# Tuning a minibinder against a PadR family regulator

The target is a PadR N-terminal domain-containing protein, from a family of transcription regulators. Its binding site spans helices, strands and loops, mixing aromatic rings and prolines with charged side chains.

Target sequence: MNTDNAKSQMRKGMLEYCVLLLLSRQASYATDIIAQLKEAELIVVEGTLYPLLSRLKKDGLLSYQWQESTQGPPRKYYELTEDGRTALQELNSAWAQLTRTVDLLKQNQV

Starting minibinder, 77 residues: RDRAARAMRGILPRIADAARANGGSPDETISESIDLVADYLEGKLTLATTRKMLRKFLGADFPALAERVVAIALRLN

The two are predicted to dock like this:
Amino acid sequence: MNTDNAKSQMRKGMLEYCVLLLLSRQASYATDIIAQLKEAELIVVEGTLYPLLSRLKKDGLLSYQWQESTQGPPRKYYELTEDGRTALQELNSAWAQLTRTVDLLKQNQV
Amino acid sequence: RDRAARAMRGILPRIADAARANGGSPDETISESIDLVADYLEGKLTLATTRKMLRKFLGADFPALAERVVAIALRLN
């Protein structure tokens, strides 16, 4: 197994979960999402984040409103939908269960 | 949104060029332009507002490009 590929797959799934977590706390601009992920030590470039936001919107997990700006072009202000909140609850449970499984398996290793 | 993205595919490189000329992100500008057209088609934006926002995204040096995007949006409507 190429460990770089395995890391990439894990990051991809976690990034979606992290974005939903952030939006559950506060509706945000994409630049705010990038900044908050960086504060949590997960650096994400715009080329990765924008396709993800588009996919999550297409899947009905988030929505946005156009916000006018006096200092530049209008920006999308993202928020979770009802379906997005439901998906987050399922991911919270799945993450908790996965964490328990991994911890148990680590205890059984030498 | 898929209809808008497909119709705009041929013009996306020029949108990326406009973004770079303005010191902006090509990926962001492409995404925002597609979403503007999609929102116009869904009735969430008027044509006047859509044109105004496109001109802001693409910059003052690219008014013809903004009108090309508007023309695509009108054809799809």
């Amino acid at each position: 197994m190429n460990t770089d590929n395995a890391k990439s797959q894990m990051r991809k799934g976690m990034l979606e979960y992290c974005v939903l977590l952030l939006l559950s706390r506060q509706a945000s601009y994409a630049t705010d999402i990038i900044a908050q992920l960086k504060e949590a030590e997960l650096i994400v470039v715009e080329g990765t984040l924008y396709p993800l936001l588009s996919r999550l919107k297409k899947d009905g997990l988030l929505s946005y409103q156009w916000q006018e700006s006096t200092q530049g072009p209008p920006r999308k202000y993202y928020e979770l939908t009802e379906d997005g909140r439901t998906a987050l609850q399922e991911l919270n449970s799945a993450w908790a269960q996965l964490t328990r499984t991994v911890d148990l398996l680590k205890q059984n290793q030498v | 949104r898929d209809r808008a993205a497909r119709a705009m595919r041929g013009i996306l490189p020029r949108i990326a060029d406009a973004a770079r000329a303005n010191g902006g992100s090509p990926d962001e500008t492409i995404s925002e332009s597609i979403d503007l057209v999609a929102d116009y088609l869904e009735g969430k934006l008027t044509l006047a507002t859509t044109r105004k926002m496109l001109r802001k995204f693409l910059g003052a040096d690219f008014p013809a490009l903004a009108e090309r995007v508007v023309a695509i949006a009108l054809r799809l409507n």

All structures and binding changes here are computed, not measured. Each variant is compared with the current lead, initially the starting design, which has no reliable predicted placement on the target.

## D35->V

Problem: Would you expect D35->V, in binder helix 2, to destabilise the complex?

Solution: Yes, the complex is predicted to be less stable. Valine replaces a negative charge with a branched hydrocarbon, but neither design docks convincingly, so contacts cannot explain the drop.

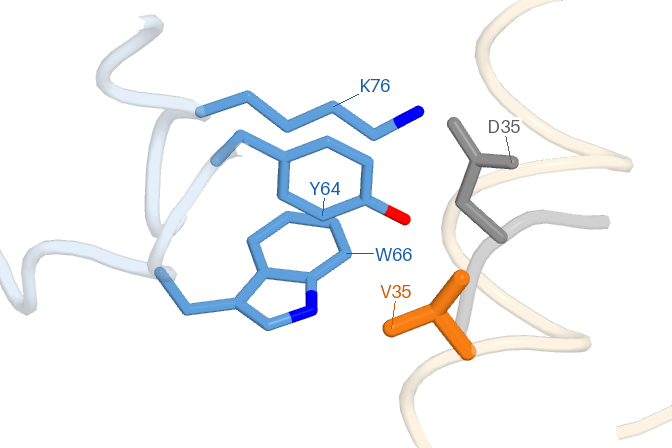
D35->V, with the old side chain in gray, the new one in orange and target residues Y64, W66 and K76 in blue. Dashes in these pictures mark polar contacts in a single prediction; a bond that most other predictions lack is treated as absent in the text.

## F57->R

Problem: Is F57->R, in binder helix 3, an upgrade or a downgrade?

Solution: Neither; a predicted sideways move. Trading an aromatic ring for a flexible positive side chain leaves the placement unresolved, and F57 stays.

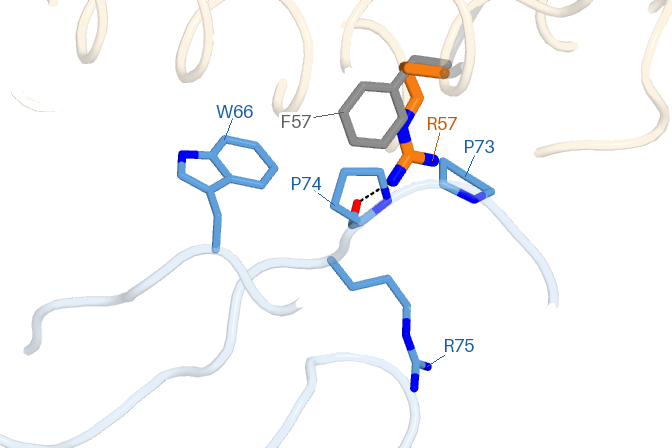
F57->R beside target W66, P73, P74 and R75.

## L36->Y

Problem: With L36->Y in helix 2, would the binder lose grip?

Solution: Yes, its modelled grip loosens. Tyrosine is bulkier and more polar than leucine, though no trustworthy structure shows which property matters.

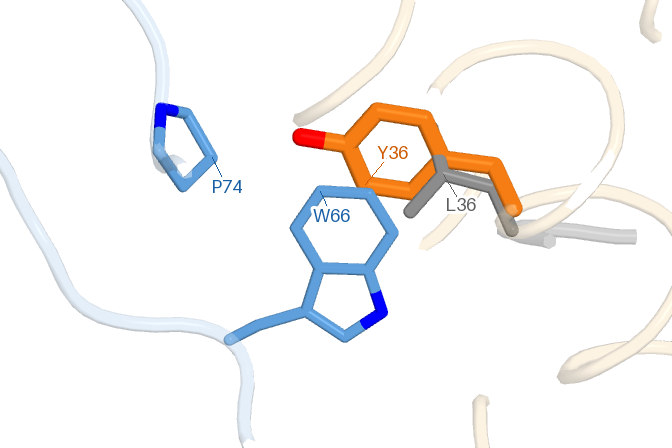
L36->Y beside target W66 and P74.

## E32->I

Problem: Is E32->I, in binder helix 2, affinity-enhancing, affinity-reducing or affinity-neutral?

Solution: Affinity-reducing, by prediction. Isoleucine gives up glutamate's charge and hydrogen bonding, but with both placements uncertain, no lost partner can be named.

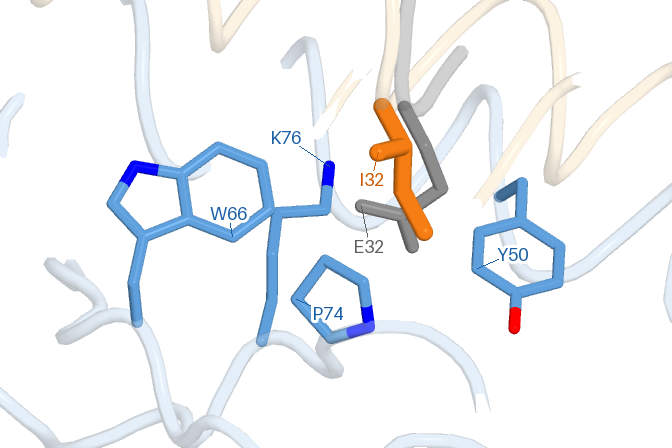
E32->I with target Y50, W66, P74 and K76.

## L36->F

Problem: How does L36->F in the binder look for binding?

Solution: Poor; predicted binding deteriorates. Contacts remain unknown, but two setbacks with aromatic rings suggest that this position prefers leucine's smaller shape.

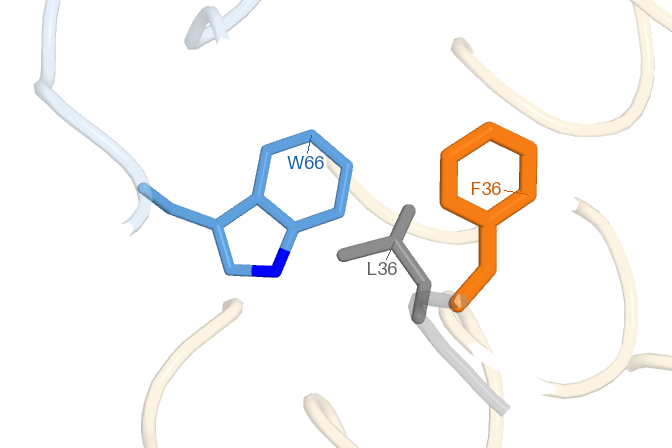
L36->F beside target W66.

## D39->N

Problem: True or false: D39->N, in binder helix 2, strengthens binding?

Solution: False; computed binding gets weaker. Asparagine is about aspartate's size but neutral, so charge may matter, although there are no dependable contacts to check.

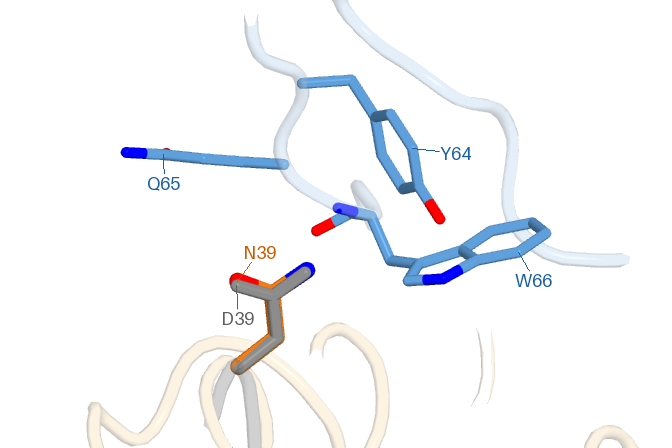
D39->N with target Y64, Q65 and W66, the old binder overlaid on the new pose.

## D35->I

Problem: Would you expect the binder mutation D35->I to destabilise the complex?

Solution: Yes, predicted stability falls. The placement is still unsettled, but isoleucine echoes valine, suggesting that hydrophobic groups are poor substitutes for this aspartate.

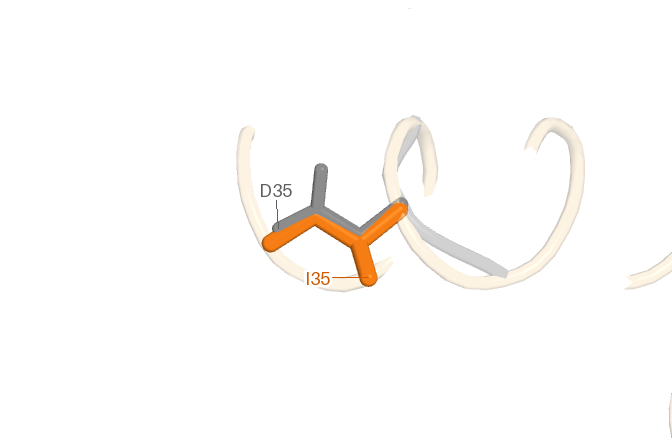
D35->I, the old binder overlaid on the new pose, with no target residue close enough to draw.

## G24->R

Problem: Is G24->R, in a binder loop, an upgrade or a downgrade?

Solution: A predicted upgrade, and this variant becomes the current lead. The previously unplaced binder now takes a definite position, with R24 resting against target P73. Glycine has no side chain, so arginine's long stem plausibly adds a foothold on the proline ring.

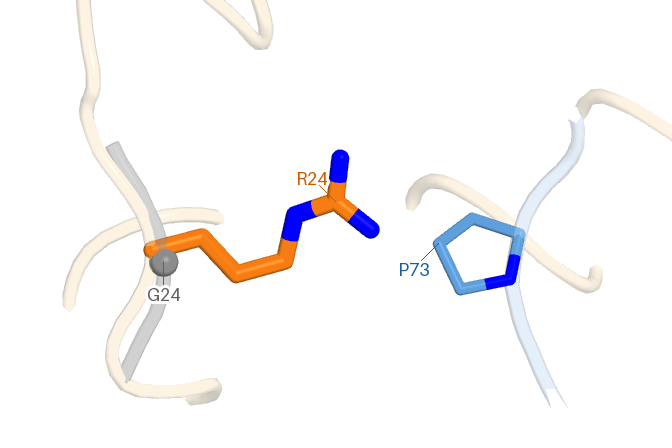
G24->R beside target P73.

## D35->F

Problem: With D35->F, would the binder lose grip?

Solution: Yes, its predicted grip loosens sharply. In the current lead, binder D35 lies against target Y64 and W66 and forms a salt bridge with target K76. Phenylalanine cannot pair with that lysine's charge, and the variant has no clear docking position.

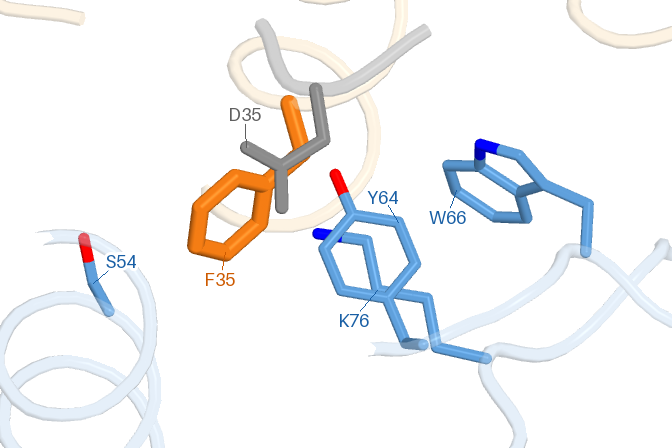
D35->F with target S54, Y64, W66 and K76.

## D35->Y

Problem: Does D35->Y in the binder enhance affinity, reduce it or leave it alone?

Solution: It greatly reduces predicted affinity, and the placement becomes unreliable. Tyrosine's hydroxyl can hydrogen bond but carries no charge to offer target K76. All four replacements point to a need for a compact acid beside target Y64 and W66.

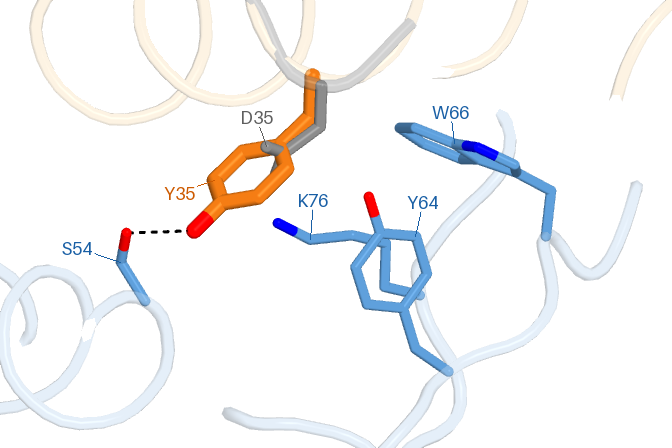
D35->Y with target S54, Y64, W66 and K76.

## F57->V

Problem: How does F57->V in the binder look for binding?

Solution: Promising: modelled binding improves, and V57 joins R24 in the current lead. Phenylalanine leans on target P73, whereas valine meets P74. Elsewhere, binder R1 gains a hydrogen bond to target S54, while binder D27 settles against target E46 and hydrogen bonds to the G47 backbone. Binder E32 and L45 lose their packing with target K76 and W66, respectively.

A smaller side chain may let the binder reseat itself, an opening that the long arginine tried earlier might not provide.

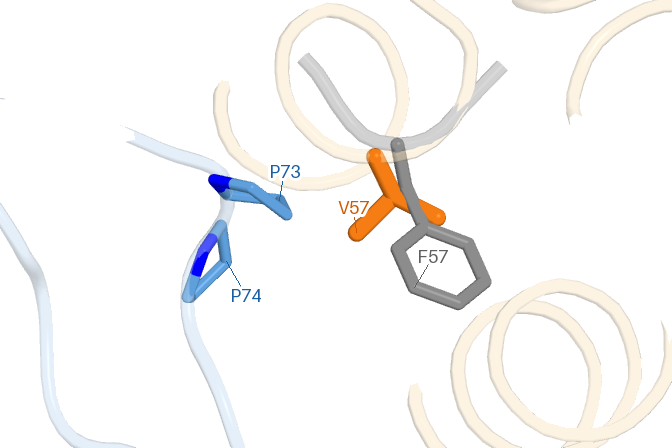
F57->V beside target P73 and P74.

## E28->D

Problem: True or false: E28->D, in binder helix 2, strengthens binding?

Solution: False; predicted binding gets much weaker. Binder E28 rests on target Y50, while the aspartate variant cannot be placed reliably. The charge is unchanged, so glutamate's extra carbon probably matters, either for reaching the ring or for supporting the helix.

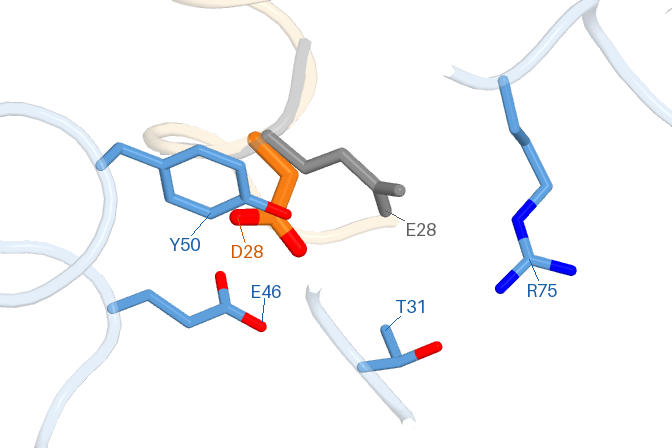
E28->D overlaid on the earlier pose, with target T31, E46, Y50 and R75.

## D39->L

Problem: Would you expect the binder mutation D39->L to destabilise the complex?

Solution: Yes, computed stability drops steeply. Binder D39 hydrogen bonds to target Y64 and W66 and also nestles against Y64. Leucine's side chain cannot form those bonds, and the defined placement disappears. Since asparagine also falls short, these two donors seem to prefer a carboxylate's pair of accepting oxygens.

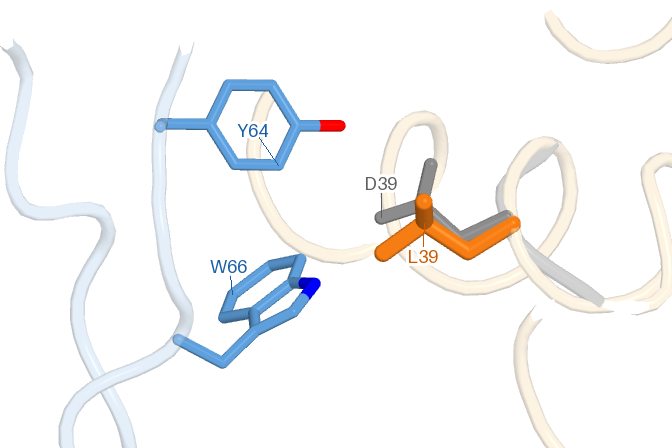
D39->L overlaid on the earlier pose, with target Y64 and W66.

## E32->N

Problem: Is E32->N in the binder an upgrade or a downgrade?

Solution: A large predicted upgrade, carried into the current lead. Like glutamate, asparagine sits against target W66, but it adds a hydrogen bond to target K76. An acid might look like the natural partner for lysine, yet the shorter amide apparently has better geometry. Isoleucine, tried earlier, could offer no such bond.

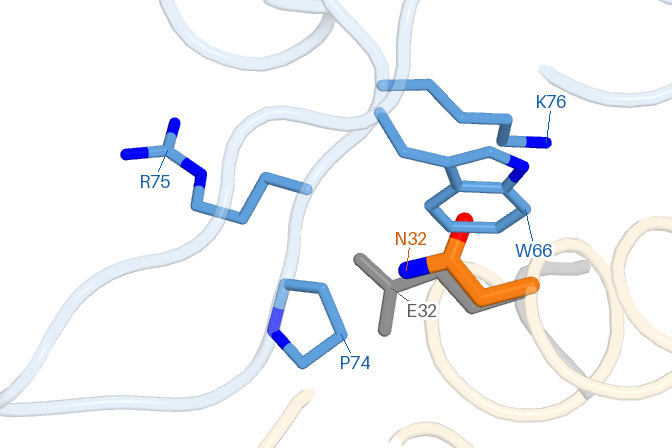
E32->N with target W66, P74, R75 and K76.

## M53->L

Problem: With M53->L in helix 3, would the binder lose grip?

Solution: No, its expected grip stays about the same. Methionine touches target W66, E68 and P74, and leucine keeps only the latter two. That particular tryptophan contact appears dispensable, but without a gain, M53 stays.

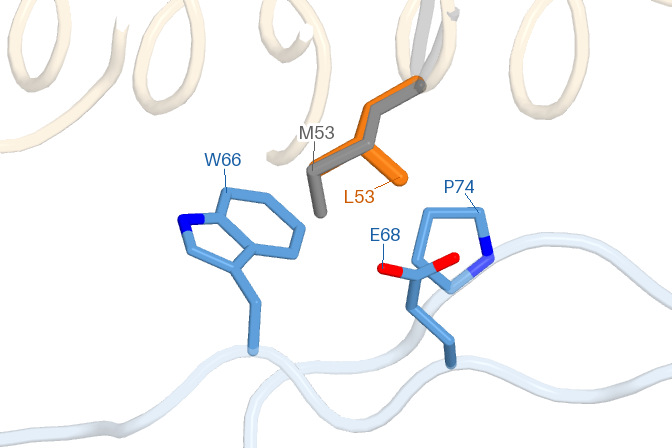
M53->L with target W66, E68 and P74.

## R1->M

Problem: Is R1->M, at the binder's N terminus, affinity-enhancing, affinity-reducing or affinity-neutral?

Solution: Affinity-neutral in the prediction, so R1 stays. Arginine's hydrogen bond to target S54 gives way to a methionine that only grazes target K58. Chain ends are often mobile, which may make that bond cheap to lose.

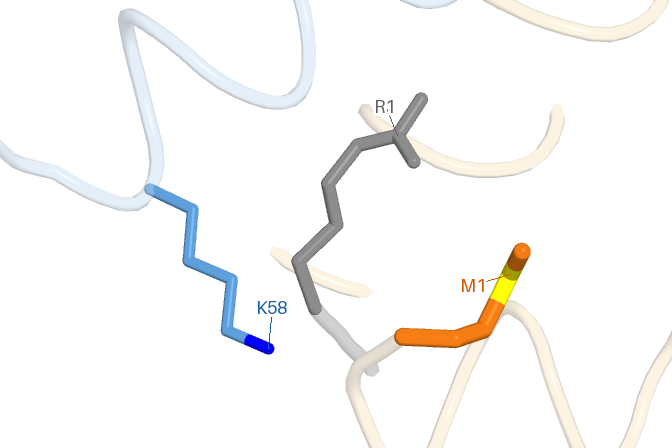
R1->M near target K58, the old binder overlaid on the new pose.

## The resulting design

The best design carries G24->R, E32->N and F57->V. It is predicted to bind far better than the start, with a confidently modelled interface.

Final sequence: RDRAARAMRGILPRIADAARANGRSPDETISNSIDLVADYLEGKLTLATTRKMLRKVLGADFPALAERVVAIALRLN

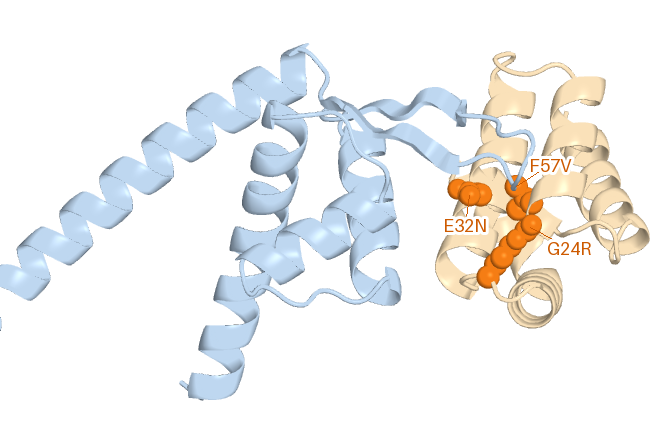
The final complex, with the target pale blue, the binder pale orange and the side chains from G24->R, E32->N and F57->V as orange spheres.

## What this target wants from a binder

The predictions favor a largely polar face on binder helix 2, set against target Y50, Y64, W66 and K76. Binder D35 supplies a compact acid for K76, while binder S31 and N32 hydrogen bond to the same lysine. Binder D39 accepts hydrogen bonds from target Y64 and W66, and binder E28 appears to need its full length beside target Y50.

Around that core, the predictions favor binder arginine at 24 against target P73, a small valine at 57 against P74, and leucine at 36 against W66. Binder positions 1 and 53 tolerate the replacements tried.

The changes to avoid, by the same predictions, are hydrophobic residues at binder positions 32, 35 and 39, aromatic rings at 35 or 36, a neutral amide at 39 and a shorter acid at 28. Although this site is rich in aromatics, well-placed polar groups serve its modelled core better than added hydrophobic bulk.